Nanobody replacements at the surface of an excisionase-family protein

The target is a DNA binding domain-containing protein of the excisionase family from Actinomycetes, or possibly one domain of it. The site is a patch of helices and the loops next to them, and the binder is a 119-residue nanobody.

Target sequence: MTNPRHRTDNEQLLTPSEVATLFRVDPKTVTRWAKAGKLTSIRTLGGHRRYRESEVRSLLEGNTNHTLG

Starting nanobody: QVKLQESGGGLVQPGESLTLSCAVSVRSLSGFQMGWYRQAPGKQREMVASILILGGTKYLDSVKGRFTVSRDNTKNTVKLQMNSLKPEDTAIYYCNAARYLGGGWYDYWGQGTQVTVSS

Backbone model:
Amino acid sequence: MTNPRHRTDNEQLLTPSEVATLFRVDPKTVTRWAKAGKLTSIRTLGGHRRYRESEVRSLLEGNTNHTLG
Amino acid sequence: QVKLQESGGGLVQPGESLTLSCAVSVRSLSGFQMGWYRQAPGKQREMVASILILGGTKYLDSVKGRFTVSRDNTKNTVKLQMNSLKPEDTAIYYCNAARYLGGGWYDYWGQGTQVTVSS
Repeated sequence: MTNPRHRTDNEQLLTPSEVATLFRVDPKTVTRWAKAGKLTSIRTLGGHRRYRESEVRSLLEGNTNHTLG
Repeated sequence: QVKLQESGGGLVQPGESLTLSCAVSVRSLSGFQMGWYRQAPGKQREMVASILILGGTKYLDSVKGRFTVSRDNTKNTVKLQMNSLKPEDTAIYYCNAARYLGGGWYDYWGQGTQVTVSS
């Protein structure tokens, strides 16, 4: 069994479950966001979705910055 | 408040081009994802093109290679270049600004601009 999180090119990729954990939502919600154009999803050869960690963390940072005013 | 104003819609012939523009009333586009959506009569609104938080672009499959989305952070504007227009592209086009805050997505929409491609 391999760790689904991989380093590719110049960034790490996250699984739907890992993204869901960061946003505190279920993985299907993450998939729904990707289908709605809110996130870039990358498909593996097996058809599984992956997400760029840099993109996910940028969305989370924007949320934090807003609350500080 | 975030206010969006679209312009550039109109009536064109198949194969012609249009450029849609969206002026966004914000201090900075930082933290926003920008996009264009469209809605034809009797159909659901669909994403046409978007610029994600890190600047990557995403396109509806049927417009890839024909449409280009871009943004100018100094002028707080977003543009959609639409080339090789087809009757199937006829719709109201909406500019969208989105940001993730407090556990949810917040979307702001313009009033829409009509694009009609004659048969």

Numbering runs sequentially along each chain and follows no antibody scheme. All structures and outcomes here come from computation, with nothing measured at the bench.

In the starting model, the binder's CDR3 lays Tyr100 against target Phe23, Trp33 and Asn63, and Trp105 against target Trp33, Lys38 and Leu59. Its Asp107 forms a salt bridge with target Lys38. CDR2 contributes three aliphatic side chains, Leu52, Ile53 and Leu54, while Gln33 in CDR1 hydrogen-bonds to the target backbone.

1. The first mutant combines I53K, L54E and Y100I, and its predicted engagement with the target fades. Binder Ile53 and Leu54 originally cover the target helix at Ser54, Glu55, Ser58 and Leu59, and Tyr100 meets the target's aromatic pair, Phe23 and Trp33. The mutant cannot be placed reliably, so its contacts are unknown. Burying new charges and losing a ring could both be costly, but their effects cannot be separated.

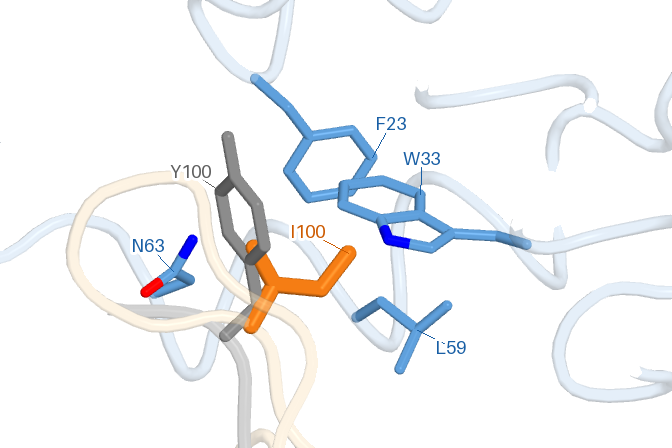
Y100I is shown with the old side chain in gray, the new one in orange, and target Phe23, Trp33, Leu59 and Asn63 in blue. These views use one predicted model apiece and draw its polar contacts as dashes; the discussion ignores those that don't recur across predictions.

2. Binding after Q33F, L52T and I53Y is predicted to be reduced. Phenylalanine cannot reproduce the hydrogen bond from the binder's Gln33 side chain to the backbone of target Lys38. Threonine offers less hydrophobic surface than Leu52 presents to target Leu39 and Thr40, and tyrosine may be too bulky where Ile53 meets the helix. With no dependable model of the new complex, all three remain possible causes.

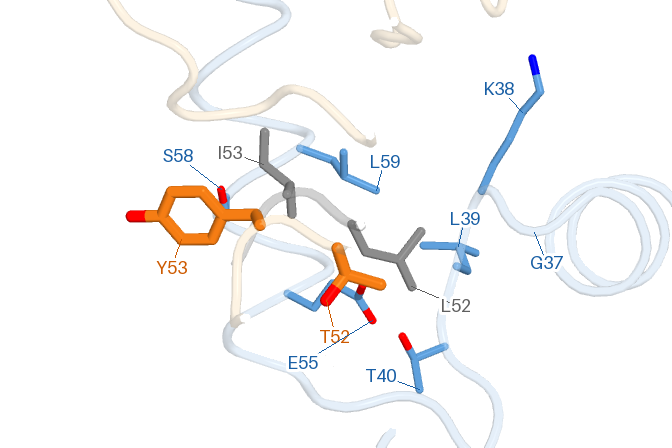
L52T and I53Y are shown beside target Leu39, Thr40, Glu55, Ser58 and Leu59.

3. If the binder acquires L52A, A98D and W105A, the complex is expected to be far less stable. The alanines strip away the side chains that rest on target Leu39 and Thr40 and on Trp33, Lys38 and Leu59. Binder Ala98 only grazes target Lys38, and although an aspartate might pair with that lysine, no convincing bound arrangement emerges. Lost hydrophobic surface is a plausible explanation.

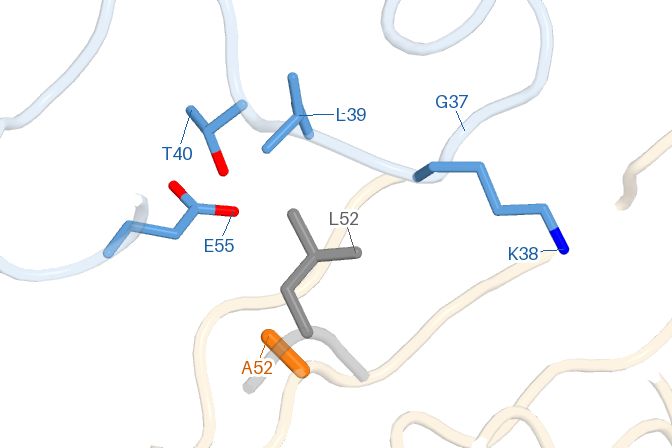
L52A is overlaid on the earlier design's pose, near target Gly37, Lys38, Leu39, Thr40 and Glu55.

4. Once L54M alone is made, the modelled interaction is undermined. Binder Leu54 lies across target Ser54, Glu55 and Ser58, whereas the methionine mutant has no well-defined position on the target. Methionine is similar in size but unbranched and more flexible, so it may cost more to hold still. The contacts themselves do not explain the loss.

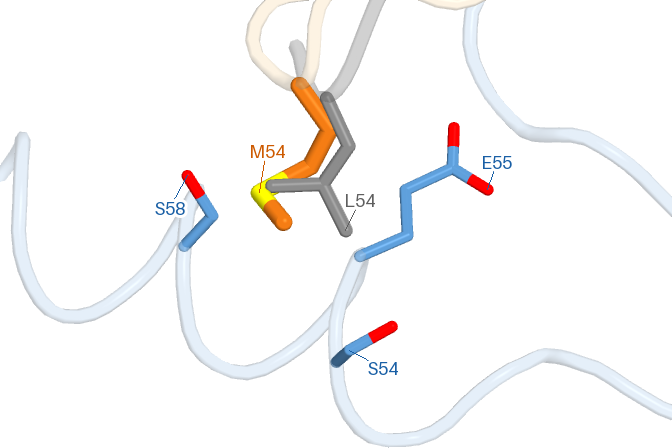
L54M is shown against target Ser54, Glu55 and Ser58.

5. Next come L54S, G103H and D107Y, and computed binding worsens greatly. Serine shortens the side chain that covers the target helix, histidine adds bulk where binder Gly103 skims target Asn63, and tyrosine removes the charge that pairs with target Lys38. Any of these could matter, and the mutant's placement is too uncertain to say more.

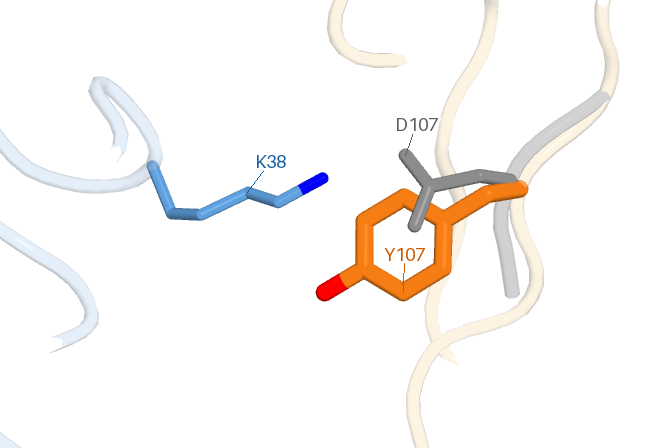
D107Y is superimposed on the earlier design's pose, beside target Lys38.

6. The Q33N mutant's engagement with the target is predicted to intensify. Binder Asn33 keeps the hydrogen bond that glutamine makes to the backbone of target Lys38, using a side chain one methylene shorter. The shorter amide may make that bond with less loss of freedom, though the contacts show no obvious gain, and binder Lys58 even loses its hydrogen bond to the backbone of target Ala34. Q33N is carried forward.

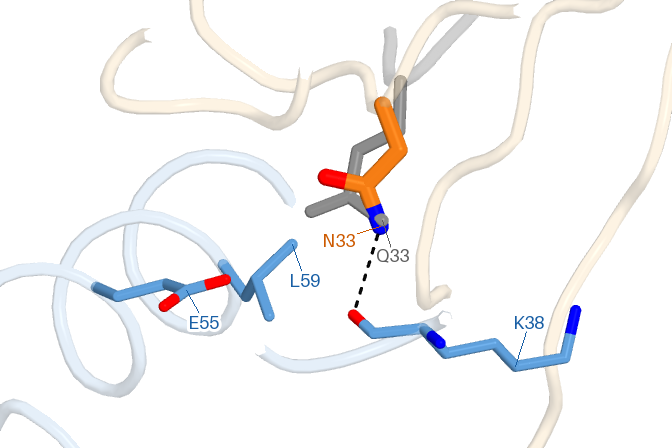
Q33N is shown with target Lys38, Glu55 and Leu59.

7. Predicted binding after R27S is about the same as for the best design so far. Neither arginine nor serine at this CDR1 position keeps a persistent contact with the target, which probably explains why length and charge matter so little in this design. The replacement is not kept.

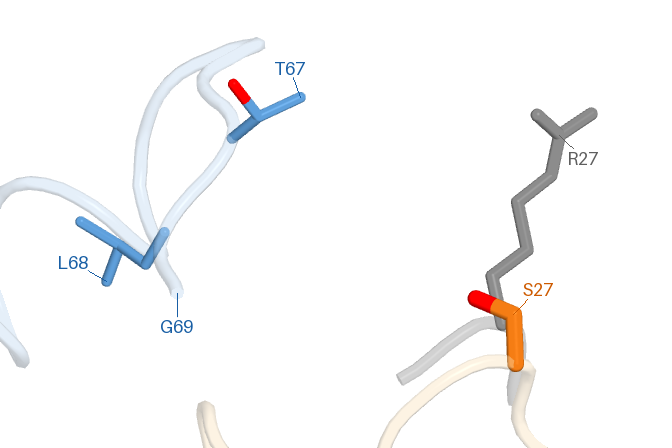
R27S is shown with target Thr67, Leu68 and Gly69.

8. Assuming the binder acquires G31Y, the complex is expected to be far more stable. Gly31 in CDR1 only brushes target Gly62, but tyrosine spreads against Glu61, Gly62, Asn65 and Leu68 and hydrogen-bonds to Asn65. CDR3 gains too: binder Arg99 now bonds to the backbone of target Gly62 and Asn65, and binder Gly102 makes a backbone-to-backbone bond with Asn63. The ring seems to fill a vacancy where the target helix ends, perhaps steadying the loop beyond. G31Y joins Q33N in the best design so far.

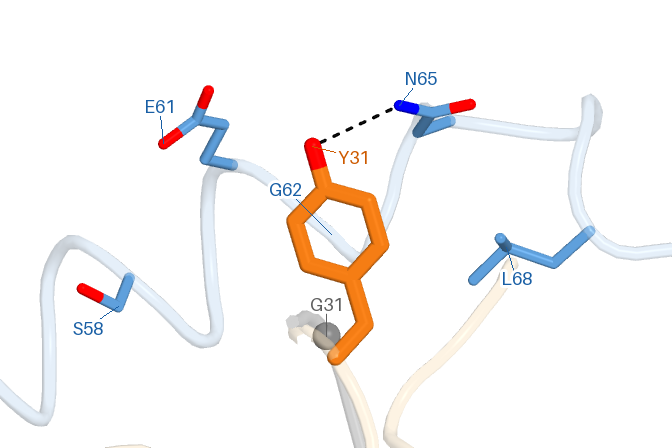
G31Y is shown among target Ser58, Glu61, Gly62, Asn65 and Leu68.

9. With Y31G, I53V and Y100F made together, the modelled interaction weakens. Returning to glycine gives up the ring's contacts, and the newly gained hydrogen bonds of binder Arg99 and Gly102 disappear. Val53 still sits on the target helix, and Phe100 still meets target Phe23 and Trp33, though no longer Asn63. The reversion is the natural suspect given the previous mutant, but the share of each replacement is unresolved.

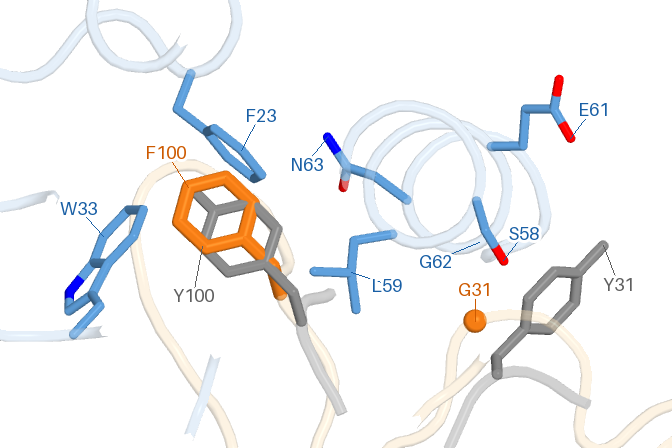
Y100F and Y31G are shown with target Phe23, Trp33, Glu61, Gly62 and Asn63.

10. For W105Y, computed binding worsens sharply. Binder Trp105 spans target Trp33, Lys38 and Leu59, and with tyrosine there the nanobody finds no reliable seat. Because this replacement stands alone, it shows that being aromatic is not enough at this position. The broader indole is probably needed to bridge these separate parts of the target chain.

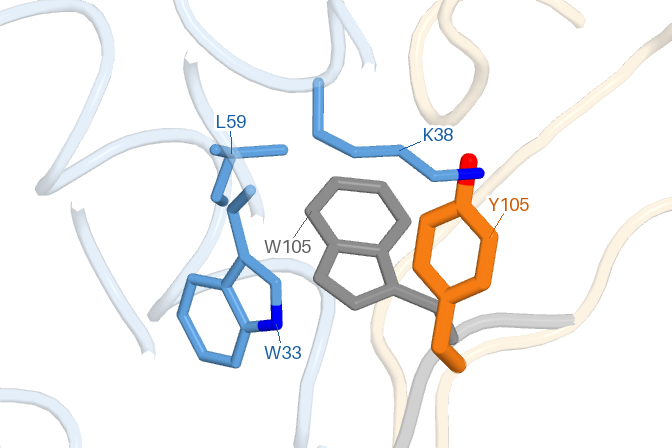
W105Y is laid onto the earlier design's pose, with target Trp33, Lys38 and Leu59.

11. The mutant with Y31P, F32Y and G102T is predicted to engage the target less well. Proline retains only a glancing contact with target Gly62, and Tyr32 loses the faint contact that binder Phe32 has with target Leu68. Thr102 lacks the backbone hydrogen bonds that glycine makes to target Asn63, and its neighbour Gly103 also lets go of that residue. A branched side chain may distort this part of CDR3, but losing Tyr31 could itself explain the result.

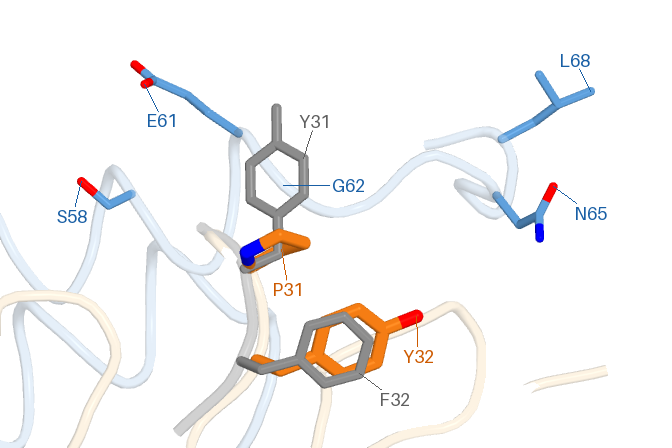
Y31P and F32Y are shown with target Ser58, Glu61, Gly62, Asn65 and Leu68.

12. Binding after S28E, F32L and I53V is predicted to be much reduced. Binder Ser28 and Phe32 scarcely reach target Leu68, while Ile53 rests on target Ser58 and Leu59. The mutant gives no trustworthy complex, and these modest contacts do not explain so large a fall. Since Val53 still reaches the helix in mutant 9, a disturbed CDR1 shape is one possibility.

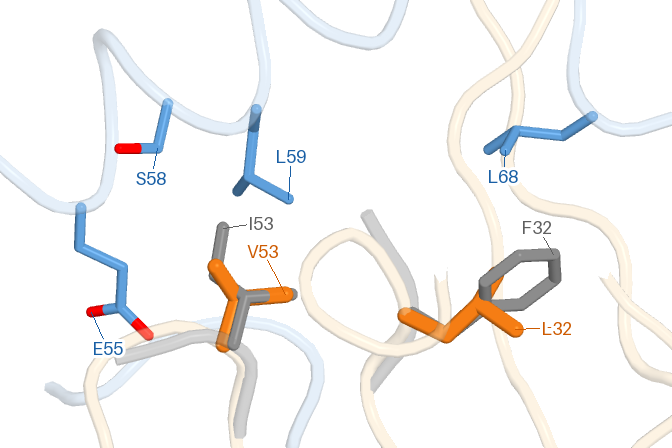
I53V and F32L are overlaid on the earlier design's pose, beside target Glu55, Ser58, Leu59 and Leu68.

13. If the binder takes on S30R, L54M and G104E, the complex is expected to be more stable. Ser30 has no lasting contact, whereas Arg30 forms a salt bridge with target Glu61. Met54 covers target Ser54 and Glu55 as leucine does, position 104 stays free of the target, and binder Leu101 loses contact with target Asn63. The salt bridge is an attractive explanation, especially as L54M alone is unfavorable in the starting design, but it is not tested separately. All three replacements are carried forward.

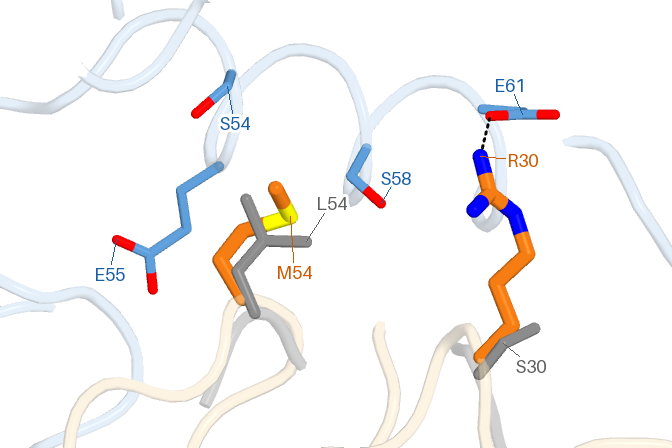
L54M and S30R are shown along target Ser54, Glu55, Ser58 and Glu61.

14. Once Y100S is made, the predicted interaction is severely undermined. Binder Ser100 can hydrogen-bond to target Asn63, but it cannot reach across Phe23 and Trp33 as tyrosine does. Its neighbours adjust, with Arg99 meeting target Leu68 and the Leu101 backbone bonding to Asn63. These additions apparently do little to repay leaving the aromatic patch uncovered.

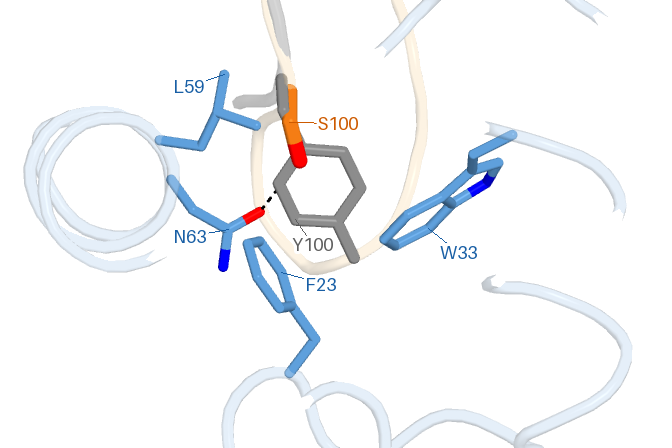
Y100S is shown with target Phe23, Trp33, Leu59 and Asn63.

15. At the same position comes Y100A, and computed binding again worsens greatly. Alanine makes only marginal contact with target Phe23, Gly62 and Asn63, and the packing against Trp33 is gone. A small polar residue and a small nonpolar one thus fare alike, which suggests that the missing ring is the problem in both.

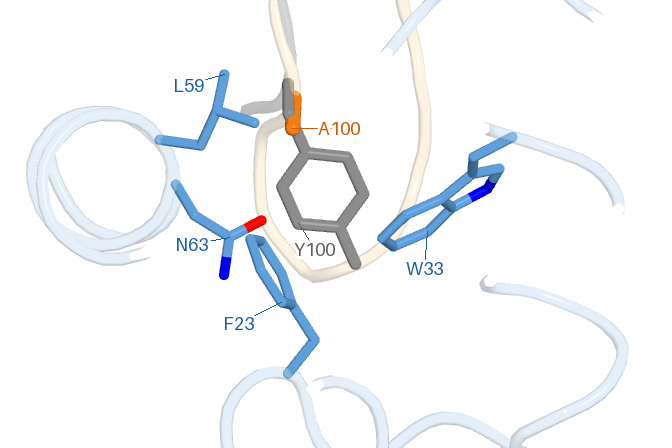
Y100A is shown facing target Phe23, Trp33, Leu59 and Asn63.

16. The Y31G mutant's predicted engagement fades steeply. In the best design so far, Tyr31 hydrogen-bonds to target Glu61 and nestles against it, Gly62, Asn65 and Leu68. Glycine merely grazes target Leu59, and the nanobody shifts. Binder Arg27 leaves Leu68, Arg30 loses its salt bridge, and Arg99 loses its bond to Asn65. The tyrosine therefore appears to position its neighbours as well as make contacts of its own.

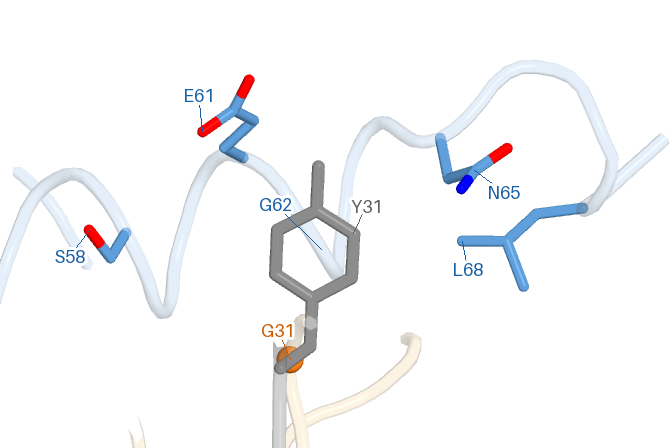
Y31G is shown among target Ser58, Glu61, Gly62, Asn65 and Leu68.

17. Modelled binding after R99Y is greatly reduced. Binder Arg99 hydrogen-bonds to the backbone of both target Gly62 and Asn65, while tyrosine keeps the Gly62 bond and leans on Gly62 and Leu68. Nearby contacts rearrange: binder Tyr31 exchanges Asn65 for Ser58 and Thr67, Arg27 moves from Leu68 to Gly69, and Leu101 leaves His66. Arginine's branched set of hydrogen-bond donors probably holds this target loop in a way that a phenol cannot.

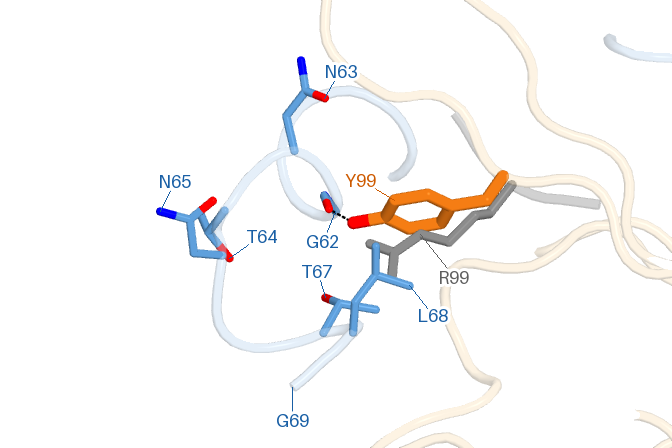
R99Y is shown beside target Gly62, Asn63, Asn65 and Leu68.

18. Once G103S is made, the interaction is predicted to weaken. The backbone of binder Gly103 hydrogen-bonds to target Asn63, but Ser103 has no stable contact. Gly102 also loses its backbone-to-backbone bond with Asn63, and Arg99 its bond to target Asn65. Glycine can adopt backbone angles that strain other residues, so even a small side chain may reshape this stretch of CDR3.

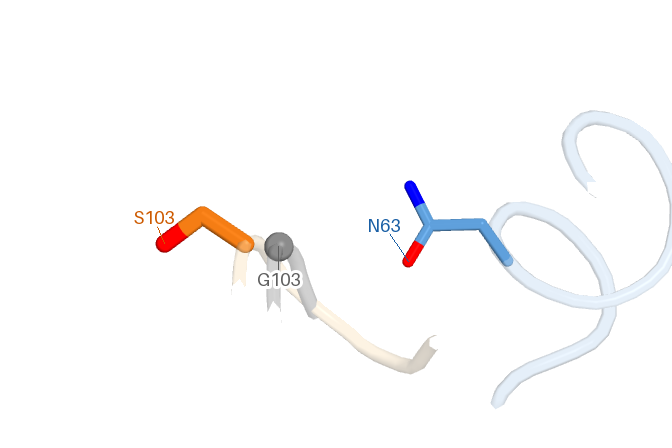
G103S is shown next to target Asn63.

19. With Y31D, F32R and L101M, computed binding worsens by a wide margin. Asp31 hardly reaches target Gly62 and brings a negative charge near target Glu61, whose salt bridge with binder Arg30 disappears. Position 32 has no sustained contact before or after, and Met101 only skims target His66, where leucine sits snugly. Loss of the Tyr31 ring fits the other replacements at that position, although all three changes may contribute.

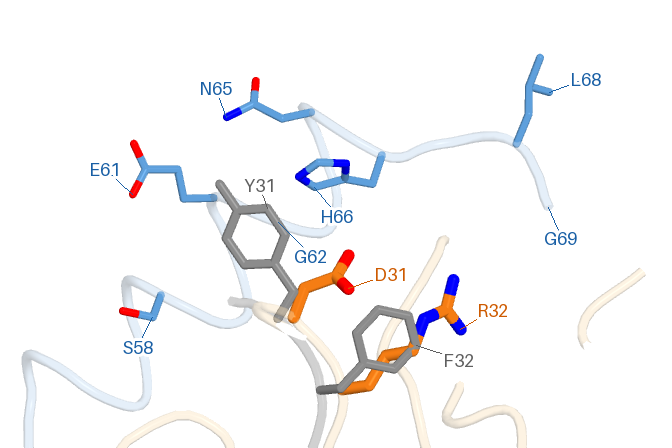
Y31D and F32R are shown with target Glu61, Gly62, Asn65, His66 and Leu68.

The best design overall is mutant 13, which carries S30R, G31Y, Q33N, L54M and G104E and is predicted to bind far better than the starting nanobody.

Final sequence: QVKLQESGGGLVQPGESLTLSCAVSVRSLRYFNMGWYRQAPGKQREMVASILIMGGTKYLDSVKGRFTVSRDNTKNTVKLQMNSLKPEDTAIYYCNAARYLGGEWYDYWGQGTQVTVSS

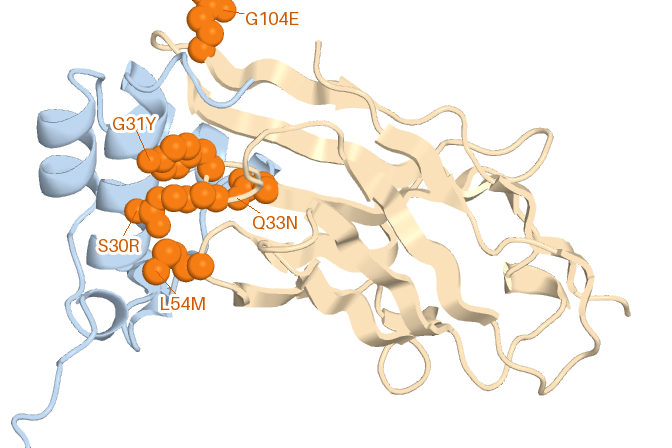
The whole final complex is shown with the target in pale blue, the binder in pale orange, and the side chains that differ from the start as orange spheres.

The predictions favor a binder built around three large aromatic side chains. Tyr100 covers target Phe23 and Trp33, Trp105 spans target Trp33, Lys38 and Leu59, and Tyr31 fills the space around target Glu61, Gly62, Asn65 and Leu68. Each single replacement tried at these positions brings a large predicted loss, even tryptophan to tyrosine.

Around them, the models favor polar groups that grip the target backbone: a short amide at binder position 33 for Lys38, and arginine at 99 for Gly62 and Asn65. Glycine at 103, and probably at 102, lets the binder's own backbone meet target Asn63. The salt bridges from binder Arg30 to Glu61 and from Asp107 to Lys38 look worth keeping, as do aliphatic side chains at 52 and 53, though that evidence comes from combined replacements. Neither Met54 nor Glu104 has a demonstrated benefit of its own. The predictions argue against shrinking the aromatic anchors, adding side chains to the glycines beside target Asn63, or trading Arg99's backbone bonding for an extra ring.